The target is a type II toxin-antitoxin system toxin of the RelE/ParE family, from unclassified Rhizobium.

Target sequence: MAEFVVVISDRAKADIAEIVSYLVPRAGRQIAHTYVDEIIDYCLGFSLFPNRGTVVGTKHNMRAVGFNRQATIVFRVGRGQVTILRIFHRGRNIELDEI

Starting binder sequence, an 83-residue minibinder: EVEELLRALKLPFEFDADGTIVIKKSSPEEVAEALKKLPSEVKLLERYETKRGNTYFDIEFNGKSFLLVVTKSGNAYIFELKQ

All structures and binding outcomes described here were computed by a prediction model; none was measured in an experiment.

The first mutant combined R52E + Y56A. In the parent sequence, R52 sat in a loop of the binder, forming salt bridges with target D37 and D41 and packing against target E38. Y56, on a neighboring strand, packed on target H33, V36 and D37 and hydrogen-bonded to D37. The mutant was predicted to be a much weaker binder, and no reliable placement on the target was obtained, so its new contacts cannot be described. A likely reason is charge: E52 would put a negative side chain where the target already presents three acids. Y56A also removed a ring and a hydroxyl, and the two effects cannot be separated. The parent sequence was kept.

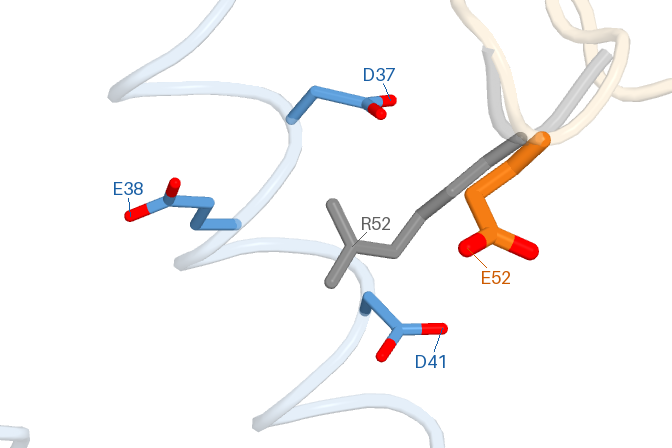
R52E near target residues D37, E38 and D41, with the old side chain in gray, the new one in orange and the target in blue; the mutant is laid onto the parent's pose. Each close-up shows one of several predicted models, with close polar atoms joined by dashes; only those that persist from model to model count as bonds in the text.

The next mutant carried E46H + R52H. E46, on a strand, made only marginal contact with target R29, while R52 held its salt bridges to D37 and D41. The predicted effect was positive, and both mutations were carried forward. H46 now packed against R29, and H52 hydrogen-bonded to target E38 and D41 in place of the salt bridges. V69 of the binder lost its packing on target I40. One plausible contribution is the removal of E46's negative charge in favor of an aromatic ring that can lie against R29, though the pair was only tested together.

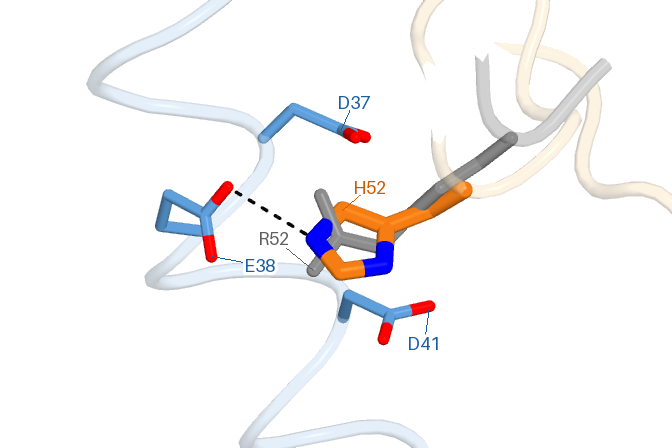
R52H near target residues D37, E38 and D41.

N54V + L67S + L81I followed. In the parent sequence, N54 hydrogen-bonded to target D37 and D41, L67 packed on target H33, and L81 packed on target A17 and V20. The combination was computed to be strongly unfavorable, again without a trustworthy pose, and the parent sequence stood. Valine cannot replace asparagine's side-chain hydrogen bonds to the acids, which may have contributed, but the three changes cannot be told apart.

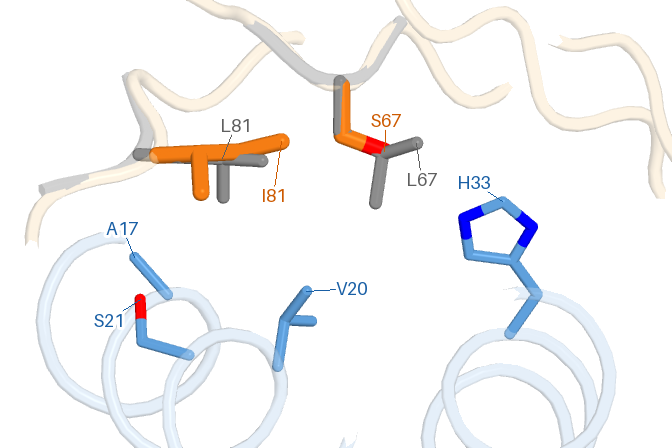
L81I and L67S near target residues A17, V20, S21 and H33, with the mutant laid onto the parent's pose.

L45M + L67N + F79L changed three hydrophobic residues. L45 made little contact, near target R29; L67 packed on H33; F79 packed on target K13, I16 and I40. Predicted binding was essentially unchanged, and the parent sequence was retained. N67 exchanged packing for a hydrogen bond to H33, and L79 kept K13 and I16 but lost I40. The polar contact at 67 may have offset the smaller side chain at 79, while contacts elsewhere were both gained and lost.

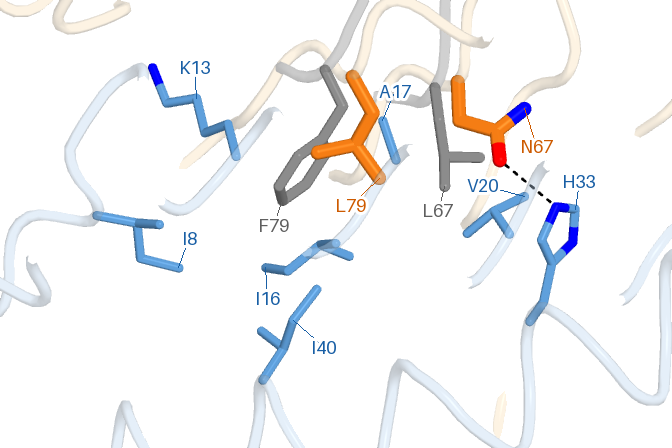
F79L and L67N near target residues I8, K13, I16, A17, V20, H33 and I40.

In D18E + F79Y, D18 began with a salt bridge to target R76, and F79 with its packing on K13, I16 and I40. The mutant was expected to be a far weaker binder and was not adopted. Yet E18 kept the salt bridge and Y79 touched the same three residues. Some packing was lost elsewhere, including V22 on target V7 and T71 on target L44. The listed contacts do not account for so large a drop; the added hydroxyl of Y79 in a largely hydrophobic spot is one possible cause.

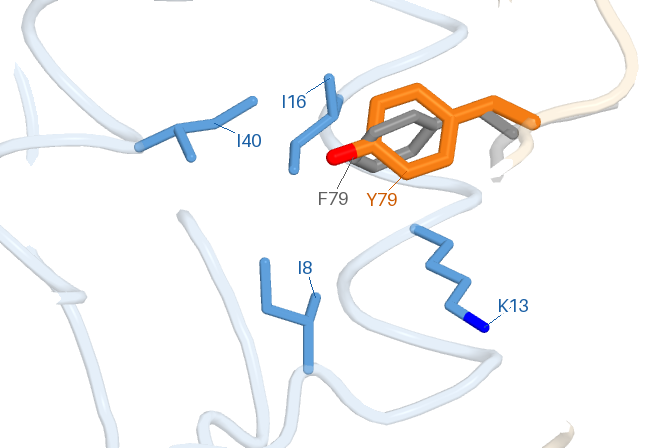
F79Y near target residues I8, K13, I16 and I40.

H52R + Y56F + D58T came next. H52 hydrogen-bonded to E38 and D41, Y56 both packed on and hydrogen-bonded to D37, and D58 hydrogen-bonded to H33. The predicted effect was close to neutral, so the parent sequence remained. R52 regained salt bridges to D37 and D41. F56 kept its packing on H33, V36 and D37 but lost every hydrogen bond, and T58 made only slight contact with R29 and H33. The charge pairing regained at 52 may have balanced the polar contacts lost at 56 and 58.

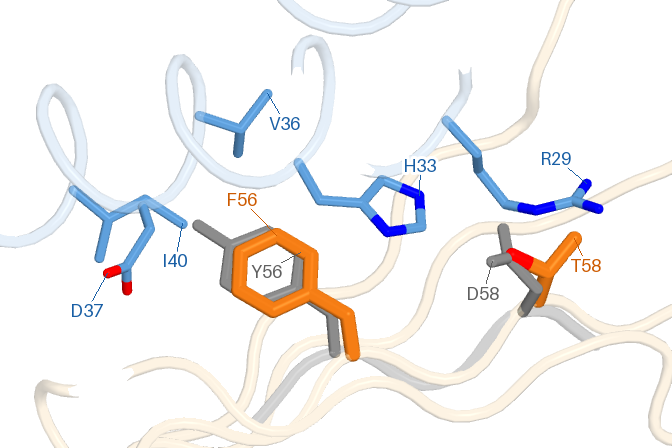
Y56F and D58T near target residues R29, H33, V36, D37 and I40.

The mutant D16R + F79N altered a strand residue, D16, that hydrogen-bonded to target Q81, along with F79 and its packing on K13, I16 and I40. It was predicted to diminish binding severely, and the parent sequence was kept. R16 found no lasting partner, and N79 packed only on target A17. D18 also lost its salt bridge to R76, and T20 and V22 lost their packing on V7. Small, polar asparagine is probably a poor substitute for phenylalanine's hydrophobic surface, though D16R may share the blame.

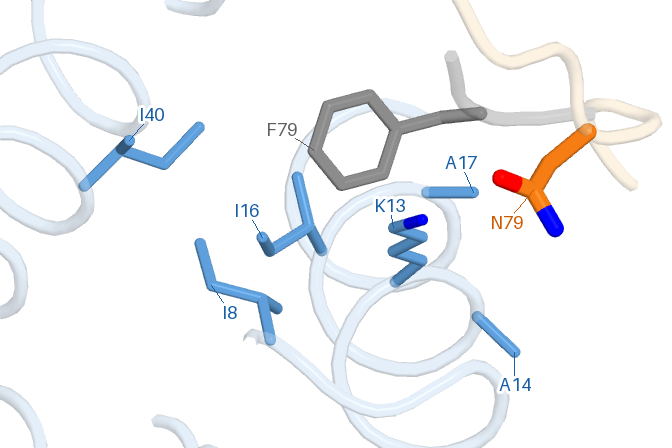
F79N near target residues K13, A14, I16, A17, I8 and I40.

Y48D + Y56P + I78F was then examined. Y48 hydrogen-bonded to and packed on target Q30, Y56 made its usual contacts with H33, V36 and D37, and I78 only grazed K13. The mutant was computed to be highly unfavorable, with no dependable pose, and it was set aside. Proline at 56 has neither the ring nor the hydroxyl that tyrosine used there, a likely part of the problem, but any of the three mutations could have contributed.

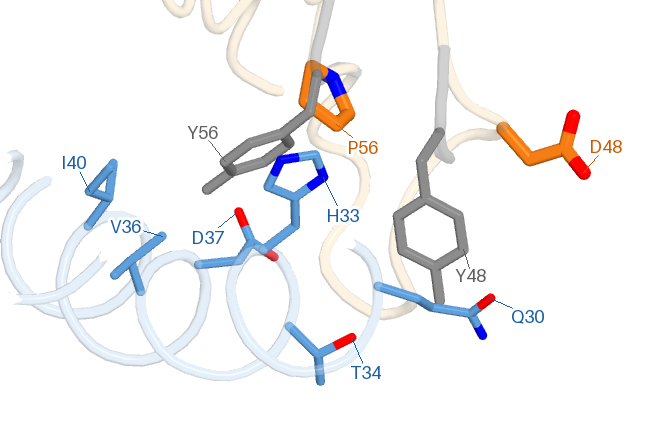
Y56P and Y48D near target residues Q30, H33, T34, V36, D37 and I40, with the mutant laid onto the parent's pose.

Y56W + D58N + Y77F kept an aromatic residue at both 56 and 77. Before the change, Y56 packed on H33, V36 and D37 and hydrogen-bonded to D37; D58 hydrogen-bonded to H33; Y77 packed on target I8 and L44 and hydrogen-bonded to the backbone of V6. The mutant was expected to be a weaker binder, and the parent sequence stayed in place. W56 added packing on I40 and kept one kind of hydrogen bond to D37, but not the one to its backbone. N58 lost its steady contact, H52 lost its hydrogen bonds to E38 and D41, and F77 packed on I8, I40 and L44. The net loss of polar contacts may explain the result, without singling out one mutation.

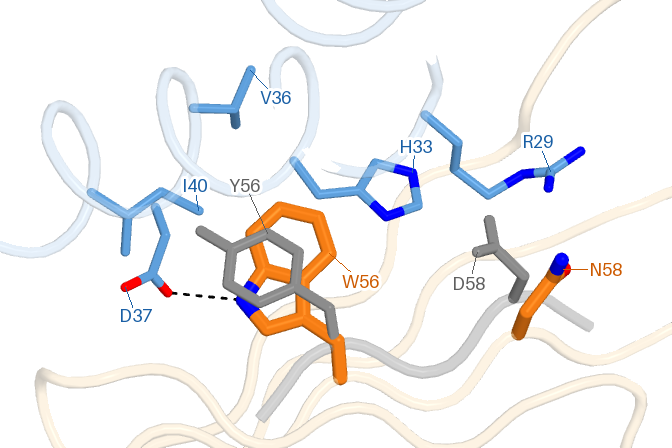
Y56W and D58N near target residues R29, H33, V36, D37 and I40.

N54D + E80K followed. N54 hydrogen-bonded to D37 and D41, and E80 lay at the edge of the interface, close to A17. Predicted binding was about the same, and the parent sequence was retained. The binder, however, settled in a different pose, in which D54 formed a salt bridge with target K13 and K80 came only loosely near S21. An acid at 54 would be repelled by D37 and D41, which may be why it paired with a lysine instead.

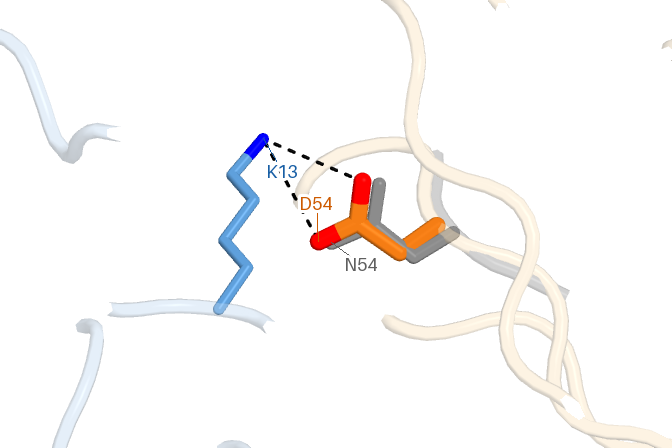
N54D near target residue K13, with the old binder laid onto the new pose.

In L67K + Y77F, L67 started out packed on H33, and Y77 packed on I8 and L44 while hydrogen-bonding to the backbone of V6. This mutant, too, was predicted to bind about as well as its parent, which was kept. K67 hydrogen-bonded to H33 and formed a salt bridge with D37, as its positive charge would allow. F77 packed on V6, I8 and L44. Y48 and T50 gained contacts with D37 and D41, but H46 lost its packing on R29 and D16 its hydrogen bond to Q81, so gains and losses may have cancelled.

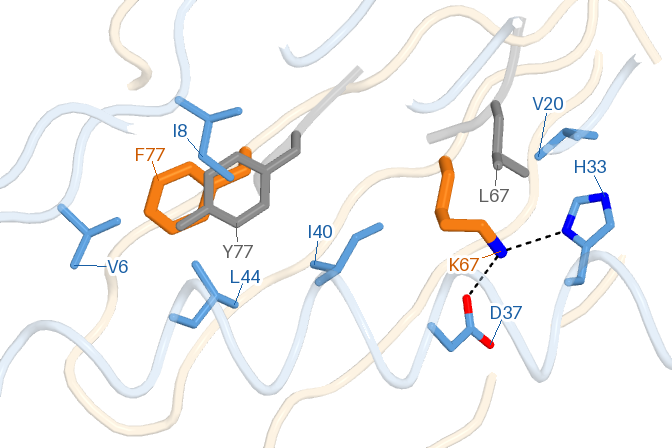
Y77F and L67K near target residues V6, I8, V20, H33, D37, I40 and L44.

H52R + Y77F + K82P was tried next. H52 hydrogen-bonded to E38 and D41, Y77 had the contacts just described, and K82, in a loop, made slight contact with target S21. The mutant was predicted to strengthen binding, and all three mutations were carried forward. R52 formed salt bridges with D37 and D41, F77 packed on I8, I40 and L44, and P82 packed on A17 and S21. Since H52R and Y77F had each appeared in roughly neutral combinations, the new packing by P82 may have mattered, but it was never tested alone.

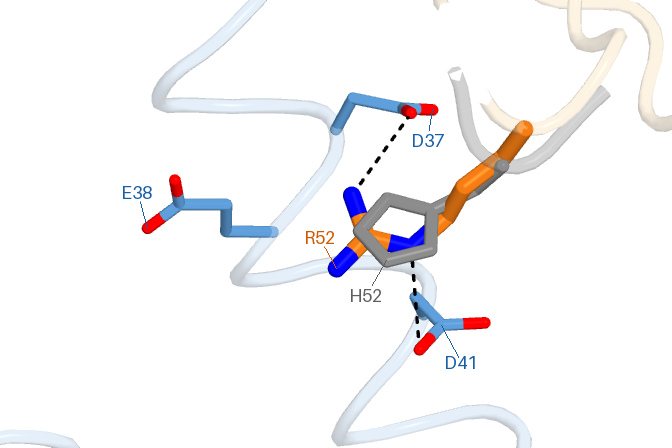
H52R near target residues D37, E38 and D41.

D18E + F79L + P82I started from D18's salt bridge to R76, F79's packing on K13, I16 and I40, and P82's packing on A17 and S21. The predicted effect was negative, and the parent sequence was kept. E18 preserved the salt bridge, L79 lost contact with I40, and I82 packed on target E18 while its backbone hydrogen-bonded to S21. Y56 also lost packing on V36, and V69 on I40. Reduced hydrophobic contact is a reasonable explanation, though it cannot be assigned to one mutation.

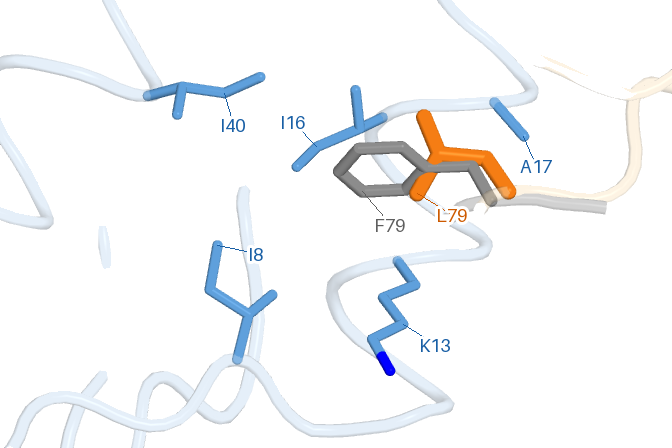
F79L near target residues I8, K13, I16, A17 and I40.

H46T + I78F + P82M replaced H46, which packed on R29; I78, which made slight contact with K13; and P82, which packed on A17 and S21. The mutant was expected to be a much weaker binder and was not carried forward. T46 lost its contact, F78 stayed at the margin, and M82 packed on target E18 instead. Threonine lacks the ring that H46 laid against R29, which may account for part of the drop.

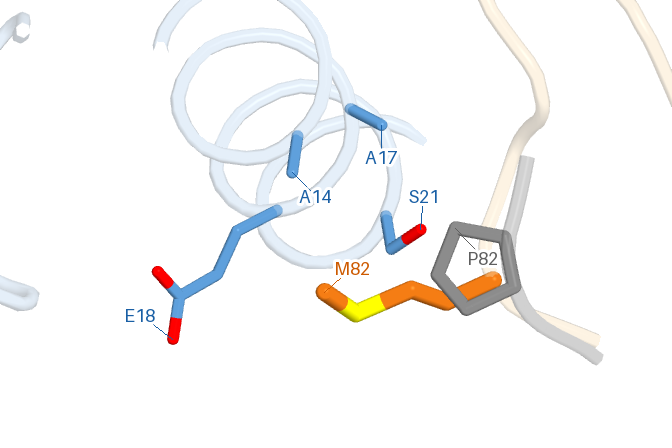
P82M near target residues A14, A17, E18 and S21.

I78L + E80R changed two residues with only marginal contacts, I78 near K13 and E80 near A17. Predicted binding barely moved, and the parent sequence remained. L78 and R80 stayed just as marginal, which fits the small effect.

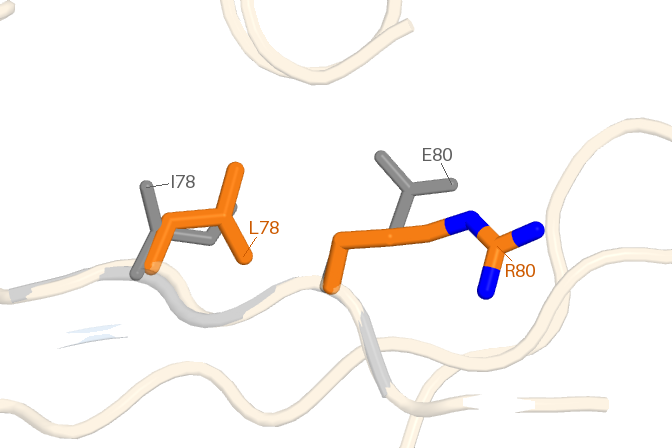
I78L and E80R, with no target residue close enough to be drawn.

I23V + Y56F paired a residue without steady target contact, I23, with Y56, which packed on H33, V36 and D37 and hydrogen-bonded to D37. The mutant was predicted to weaken binding, and it was not adopted. V23 still touched nothing. F56 kept its packing but lost the hydrogen bonds, and N54 lost its packing on D37. The missing hydroxyl is the likelier cause, although I23V could have acted within the binder itself.

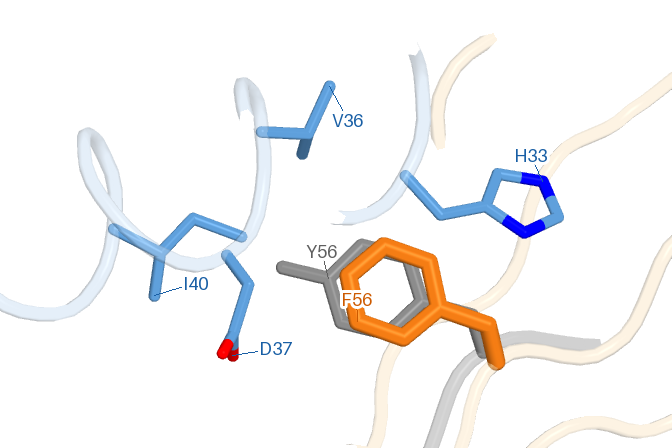
Y56F near target residues H33, V36, D37 and I40.

T20N + Y48Q changed T20, which packed on V7, and Y48, which hydrogen-bonded to and packed on Q30. The mutant was predicted to boost binding, and both mutations were carried forward. N20 packed on target S9 and hydrogen-bonded to the backbone of D10. Q48 packed on Q30 and H33, hydrogen-bonding to H33 and to the backbone of Q30. The backbone of I21 also gained a hydrogen bond to D10. Side chains able to form these extra polar contacts probably helped, with credit shared between the two.

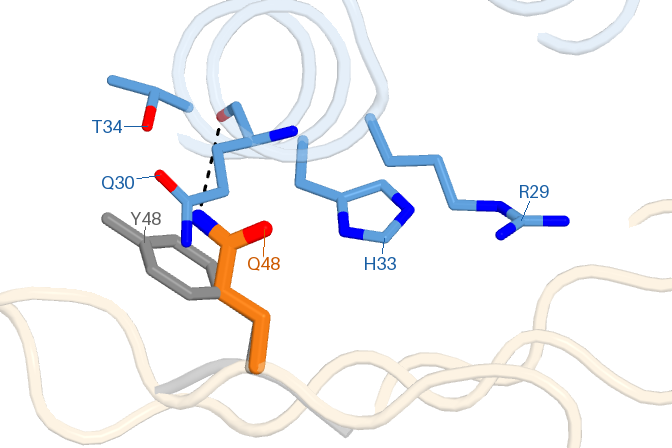
Y48Q near target residues R29, Q30, H33 and T34.

This last mutant was the best overall, with a large predicted improvement over the starting binder. It differed from the start by T20N + E46H + Y48Q + Y77F + K82P; position 52 had returned to arginine.

Final binder sequence: EVEELLRALKLPFEFDADGNIVIKKSSPEEVAEALKKLPSEVKLLHRQETKRGNTYFDIEFNGKSFLLVVTKSGNAFIFELPQ

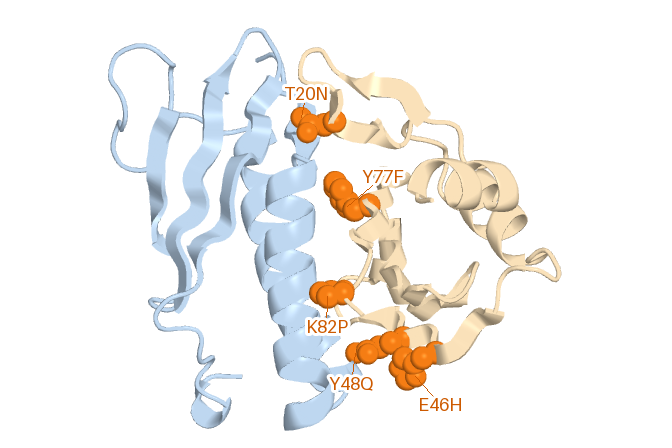
The whole final complex, with the target in pale blue, the binder in pale orange and the side chains that differ from the start as orange spheres.

The predictions favor a binder that answers the target's acidic patch, D37, E38 and D41, with positive charge and hydrogen bonds. Arginine suits position 52; histidine was tolerated, but glutamate appeared in a severe failure. T50, never varied, and N54 also reach D37. At 56, tyrosine is the safest choice, since it both packs and hydrogen-bonds: phenylalanine was at best neutral in combination, and tryptophan, alanine and proline appeared only in weaker mutants.

Position 79 calls for a large hydrophobic side chain against K13, I16 and I40. Phenylalanine is favored, leucine gave mixed results, and tyrosine and asparagine came with large losses. Phenylalanine at 77 is acceptable against I8 and I40. Histidine at 46 suits R29, and proline at 82 suits A17 and S21, though both were judged only in combinations. Polar side chains at 20 and 48 can reach D10, Q30 and H33.

D18 pairs with R76, and glutamate there was never part of an improvement, even with the salt bridge intact. Position 67 is more forgiving, as asparagine and lysine came with little change, and so is 80, at the margin. Above all, the predictions advise against placing negative charge beside the acidic patch, or giving up hydrophobic surface at 79 or the hydroxyl at 56 without a compensating contact.